# Substitutions in a nanobody designed against a mite globin-like protein

The target is a globin-like protein from Dermatophagoides farinae.

Target sequence: MQMMNNTFEEFNEEELQSLRIQWDKIVHYRHECFGLKLFLRLLDLHPEYLCLFGFTWDEFDYHETARLRAHGINVMYMLNMLFDNLNDMDMIDELICKLIRLHLMRGIQKSWFDDICEPFETVLREFSQKLNIEHPEFIRKAFMFVKNRMQLLYDDNMAQVLLDQSSDISETY

Starting nanobody, numbered sequentially rather than by an antibody scheme: QVQLQESGGGLVQAGGSLRLSCAASGSDVSNNIMGWYRQAPGKQREFVAISFSRFTSYAGSVKGRFTISRDNAKNTVYLQMNSLEPEDTAVYYCNVLDAVDDYWGQGTQVTVSA

The two are predicted to dock like this:
Amino acid sequence: MQMMNNTFEEFNEEELQSLRIQWDKIVHYRHECFGLKLFLRLLDLHPEYLCLFGFTWDEFDYHETARLRAHGINVMYMLNMLFDNLNDMDMIDELICKLIRLHLMRGIQKSWFDDICEPFETVLREFSQKLNIEHPEFIRKAFMFVKNRMQLLYDDNMAQVLLDQSSDISETY
Amino acid sequence: QVQLQESGGGLVQAGGSLRLSCAASGSDVSNNIMGWYRQAPGKQREFVAISFSRFTSYAGSVKGRFTISRDNAKNTVYLQMNSLEPEDTAVYYCNVLDAVDDYWGQGTQVTVSA
């Protein structure tokens, strides 16, 4: 076994090249936004997330629809940044830590790591069939790598947030 | 590529009822946010109702009088309009609200006479 670079442990060059090409098809698909479909599928299966993201069912009008679409675009940006940096563990960990802190601020629990898996698989399957994606397993692998890394780092980041709050000026005054 | 066809409009007296249909073709819309909008002459298009999965939402002006429903097997969305008022007179459009492209049907005219 031979070490090559900081992506050696999880992704080889062929996987990264294939991932970039195939993911770009999804990113540039003009008729549907993957990030929005992912979030909508999560809400369909686990509606308790709706309020955690600042939405309400009783006034889900055109303005709320626009906010929802904007959130889907942000999900796409986050996934794209993560997938662009799989070969740089320091960068990917910083991006993941920022994502964890956003989840903590929204009150999202660790159950999200289980809850997001089926939505992702469903949407990936739909887009893969629609766009004739080659090797969708590399996209799945990239997502699962990020999710598992996020899960691993979750408790450390929660402790750091609590420590910052206990020593922060904003805590006292 | 989804195509939408509205139907069921017409002329009705105030207090009457109509049922609009929006048949989608070219793609399954079961996992999409489907909506009804309307546009009266000289006014901007306005929100009427949306349906997503088990969830529905309505504009305040139609709440209690209009009901959106879906038949995913027929790839069709319905708008049941009861207690119609002259102010409901408009062209009614169906839309896939979570589509990247702005995808509207041709619309169906609803006219409510006093």

All structures and binding outcomes here are computed predictions, and none has been tested by experiment.

Trial 1. The nanobody substitutions F52Y and S57G, both in CDR2, reduce predicted binding relative to the starting design, the first incumbent. F52 rests against target L40 and W57, while S57 touches target F60 and hydrogen-bonds to its backbone. The variant cannot be placed reliably on the target. Tyrosine brings a hydroxyl to a hydrophobic patch and glycine removes a side chain, so either could be responsible.

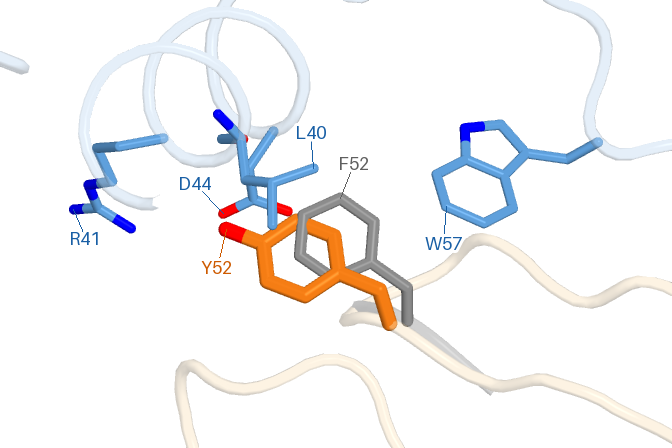
F52Y near target L40, R41, D44 and W57, with the old side chain gray, the new one orange and target residues blue. Only one of the repeated predictions is pictured each time, with dashes for its possible hydrogen bonds; a bond that most other predictions lack is treated as absent in the text.

Trial 2. With S53Q in CDR2, predicted affinity decreases. The incumbent's serine hydrogen-bonds to target D44, whereas the glutamine variant has no dependable binding pose. Glutamine can also donate hydrogen bonds, but it may be too long for this site.

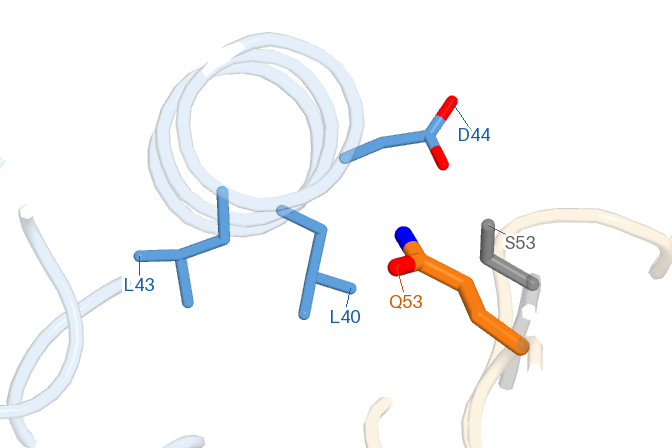
S53Q beside target L40, L43 and D44.

Trial 3. S57P reduces predicted binding. The serine lies against target F60 and bonds to its backbone, and with proline the model settles on no convincing complex. Proline lacks an amide hydrogen and restricts the backbone, which could distort this end of CDR2.

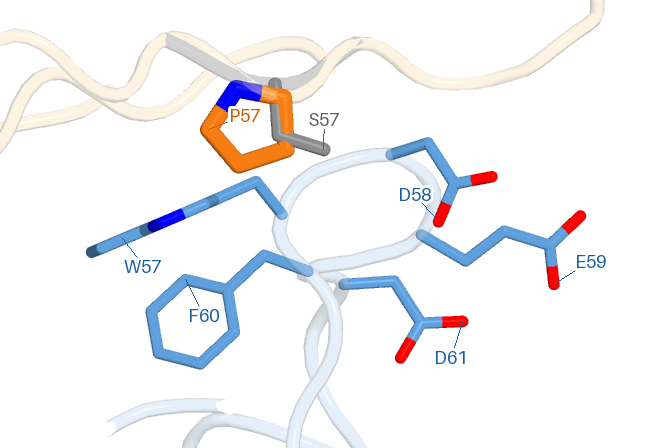
S57P laid onto the incumbent's pose, near target W57, F60 and D61.

Trial 4. Predicted affinity decreases when S53G and F55L are combined in CDR2. In the incumbent, S53 bonds to target D44 and the F55 ring meets target P47 and W57. The variant's placement is too uncertain to assign contacts. A more flexible loop or the loss of an aromatic face might account for this, but the two effects cannot be separated.

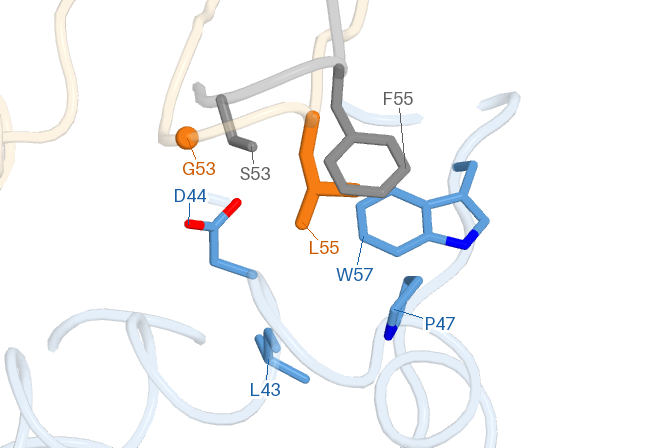
F55L and S53G with target L43, D44, P47 and W57.

Trial 5. S53A greatly improves predicted binding, and the variant becomes the incumbent. The hydrogen bond to target D44 gives way to close contact between the alanine and target L43 and D44. Elsewhere, nanobody R54 gains contact with target D44, L97 with target R69 and A99 with target L36, while V100 loses target R30. A buried hydroxyl must repay the cost of shedding water, and the serine's bond may not do so. A methyl group probably suits this partly hydrophobic site better.

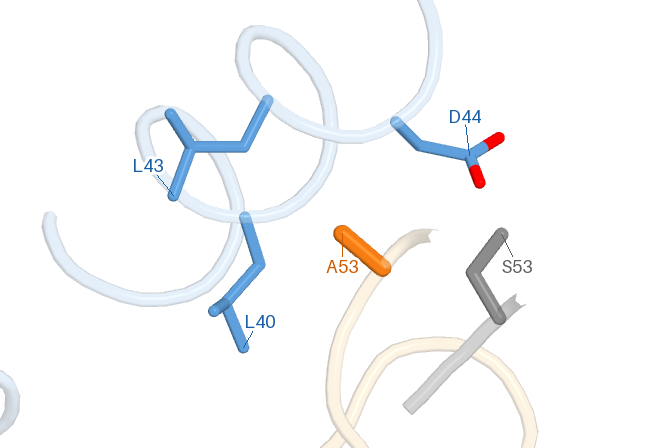
S53A against target L40, L43 and D44.

Trial 6. Predicted affinity increases with R54K in CDR2 and V100Y in CDR3, and both are carried into the new incumbent. K54 keeps the arginine's contact with target D44, including the hydrogen bond to its backbone, and adds target P47. Where V100 touches target H31 and E32, Y100 spreads across target R30, E32 and C33. Nanobody L97 gains target T65, although D98 loses its salt bridge to target K37. The broad ring plausibly covers the target loop better, but the gain belongs to the pair.

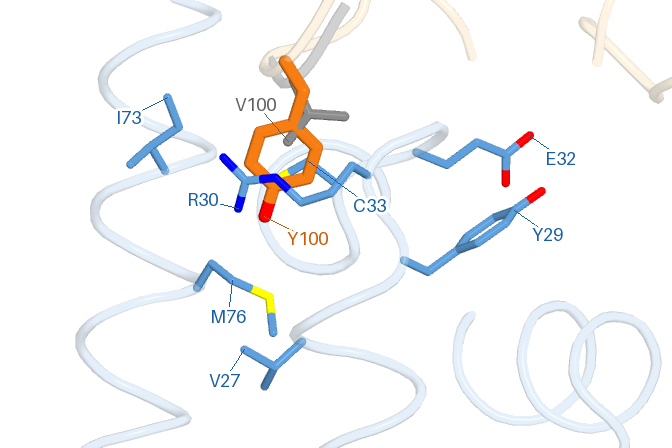
V100Y at the target loop containing Y29, R30, E32 and C33.

Trial 7. S57L leaves predicted binding essentially unchanged, so the incumbent stays. The serine now touches only target F60, and leucine reaches both F60 and target W57. Nanobody V2 also picks up target E32. The site evidently has room for a larger hydrophobic side chain, though the added contact brings no clear benefit.

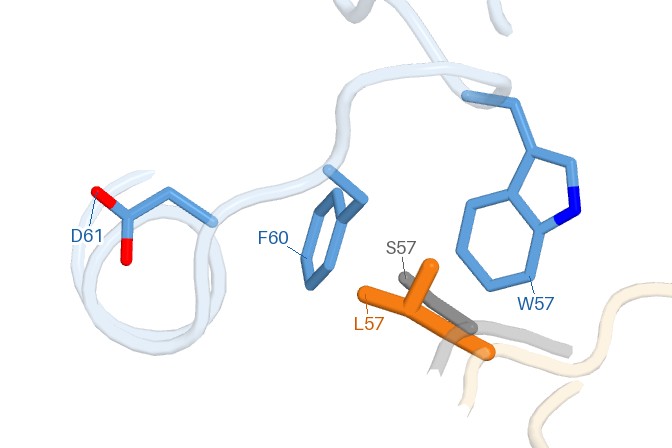
S57L next to target W57, F60 and D61.

Trial 8. For I33V in CDR1, predicted binding is reduced. Isoleucine reaches target L36, L40 and L68, but valine, one carbon smaller, retains only L40. Nanobody F52 also loses target L50 and L68, and A53 loses target L43. New hydrogen bonds, from nanobody S27 to target K130 and N31 to target R41, do not compensate, nor does a contact between nanobody L97 and target L68. Isoleucine appears to help seat the whole hydrophobic cluster.

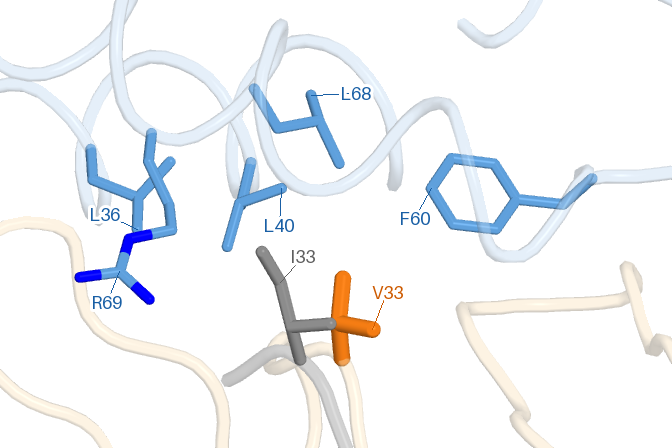
I33V among target L36, L40, F60, L68 and R69.

Trial 9. Pairing N32L in CDR1 with D102H in CDR3 sharply decreases predicted affinity. In the incumbent, N32 hydrogen-bonds to target K37 and D102 forms a salt bridge with target R69. No trustworthy pose emerges for the variant. Leucine's side chain cannot accept a hydrogen bond and histidine lacks the negative charge, so two basic target residues probably lose their partners. Which loss matters more is unresolved.

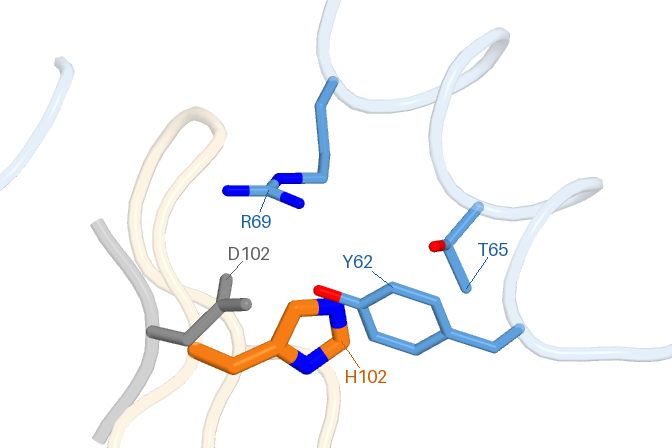
D102H laid onto the incumbent's pose, near target Y62, T65 and R69.

Trial 10. F52W reduces predicted binding. Phenylalanine sits among target L40, L43, L50, W57 and L68. Tryptophan keeps L40, L43 and W57 and adds target D44, but no longer reaches L50 or L68. Nanobody I33, A53 and K54 lose target L68, L43 and D44, respectively. The larger ring seems to sit less deeply in the pocket and to unsettle its neighbors.

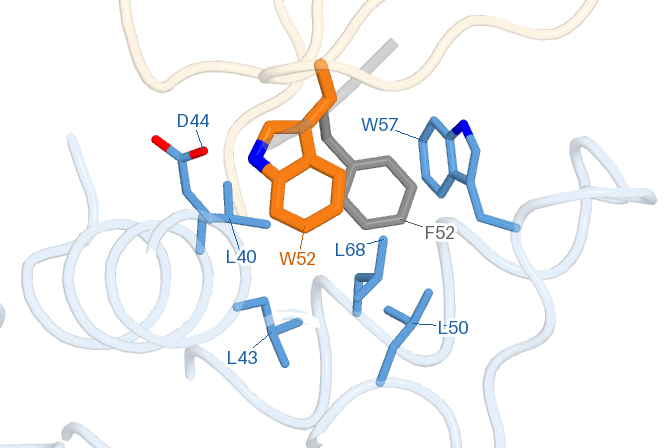
F52W with target L40, L43, D44, L50, W57 and L68.

Trial 11. Predicted binding is greatly reduced by I50A in CDR2 together with Y100R. I50 lies against target F60 and T65, and Y100 against target R30, E32 and C33, but the variant has no well-defined placement. Alanine may leave a gap, while arginine replaces a ring with a flexible, charged chain. This trial alone cannot apportion the loss.

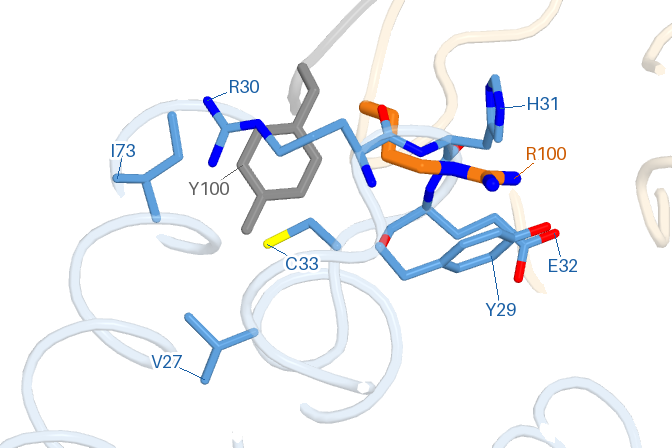
Y100R laid onto the incumbent's pose, near target R30, H31, E32 and C33.

Trial 12. D98N and Y103D, both in CDR3, decrease predicted affinity. N98 keeps the aspartate's hydrogen bonds to the target C33 backbone and to target R69, the latter through its own backbone. It trades contact with target E32 for a bond to the target H31 backbone. Y103 makes such a bond to H31 in the incumbent, but D103 has no persistent target contact. Nanobody K54 also loses its packing with target D44, as does A99 with target L36. Moving the negative charge or removing the ring could each be the cause.

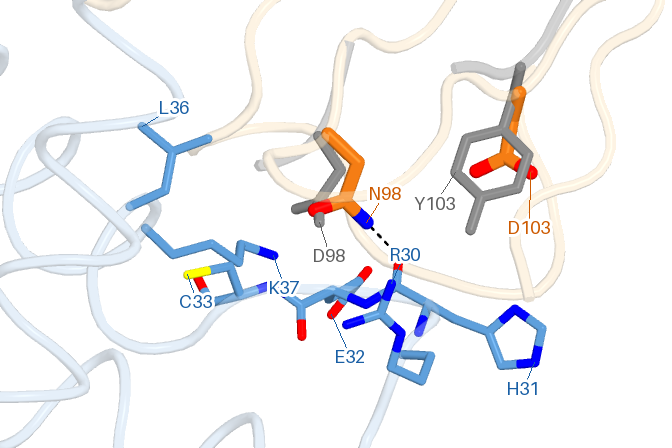
D98N and Y103D near target R30, H31, E32, C33, L36 and K37.

Trial 13. With Y100T, predicted binding is reduced. The tyrosine's packing across target R30, E32 and C33 is replaced by a hydrogen bond to the R30 backbone, and nanobody A99 loses target R69. The bond apparently does not make up for the surface that the ring covers.

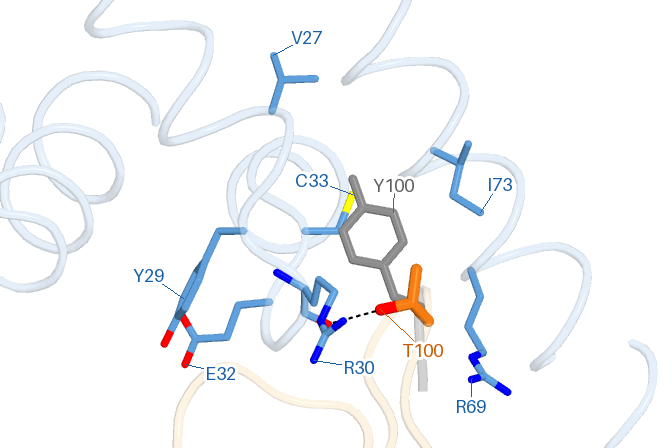
Y100T near target Y29, R30, E32, C33 and R69.

Trial 14. The reversion A53S causes a large decrease in predicted affinity. Serine restores the hydrogen bond to target D44 but gives up the alanine's contact with target L43. Nanobody F52 gains target D44 while losing target L50 and L68, and I33 also loses L68. A new bond from nanobody S27 to target K130 does not offset this. In agreement with trial 5, the hydroxyl seems to buy a polar contact at the expense of hydrophobic packing nearby.

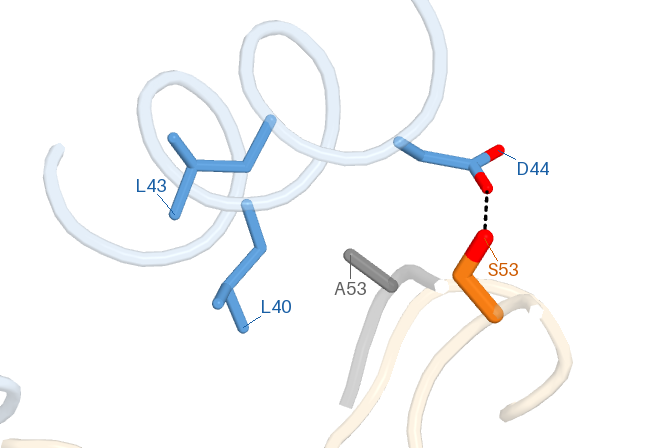
A53S beside target L40, L43 and D44.

Trial 15. F52E combined with Y100I greatly reduces predicted binding. The incumbent's rings occupy the leucine-rich target pocket beside W57 and cover the target loop at R30, E32 and C33. Without them, the model finds no credible arrangement. Burying a carboxylate among leucines is likely to be costly, although the isoleucine may also contribute.

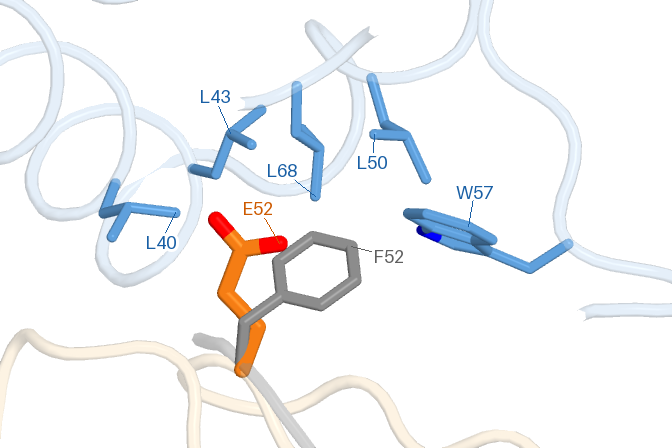
F52E laid onto the incumbent's pose, among target L40, L43, L50, W57 and L68.

Trial 16. Y100R on its own sharply decreases predicted affinity. Arginine keeps the tyrosine's contacts with target R30, E32 and C33, adds target H31, and hydrogen-bonds to the backbones of target V27 and Y29. These contacts do not explain the loss, though a positive charge near target R30 may be unfavorable. The result shows that a large drop like that in trial 11 does not require I50A.

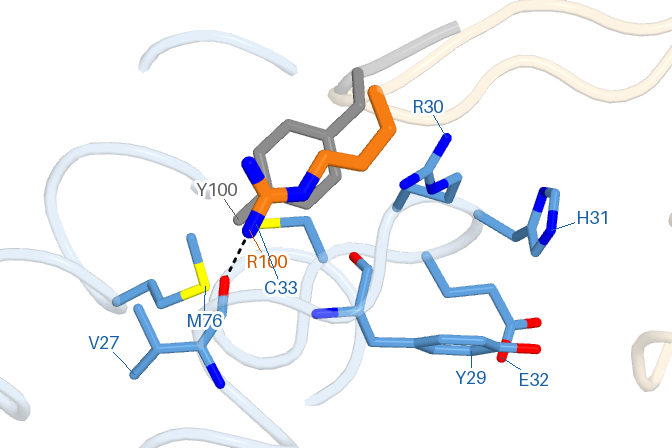
Y100R with target V27, Y29, R30, H31, E32 and C33.

The best design is the incumbent from trial 6, which carries S53A, R54K and V100Y. Its interface is modelled with confidence, and its predicted binding is greatly improved over the start.

Final sequence: QVQLQESGGGLVQAGGSLRLSCAASGSDVSNNIMGWYRQAPGKQREFVAISFAKFTSYAGSVKGRFTISRDNAKNTVYLQMNSLEPEDTAVYYCNVLDAYDDYWGQGTQVTVSA

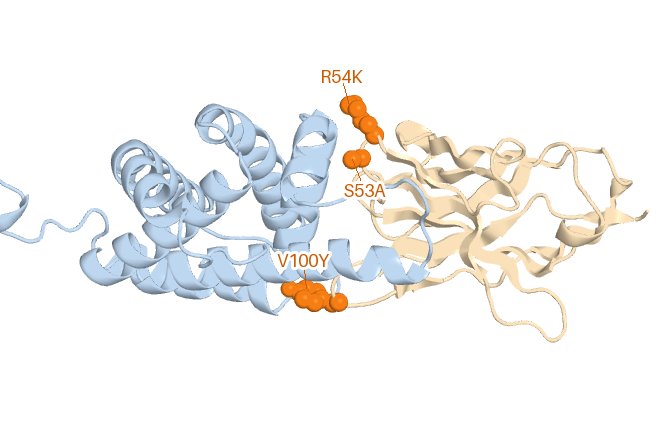
The final complex, with the target pale blue, the nanobody pale orange and the side chains that differ from the start as orange spheres.

The predictions favor a closely fitted hydrophobic core against target L36, L40, L43, L50, W57 and L68. On the nanobody, this means isoleucine at 33, phenylalanine at 52 and alanine at 53. Valine at 33, tryptophan at 52 and serine or glutamine at 53 each fare worse. Nanobody I50 and F55 extend the hydrophobic surface, though neither is tested alone. Position 57 accepts serine or leucine, but proline is best avoided.

At the target loop from R30 to C33, the predictions favor tyrosine at nanobody position 100 over threonine and especially arginine. They also support keeping the polar partners around the core, on the weaker evidence of paired substitutions: nanobody N32 for target K37, K54 for the target D44 backbone, D98 and Y103 for the loop backbone, and D102 for target R69. Above all, they disfavor gaining a hydrogen bond at the cost of hydrophobic or aromatic packing.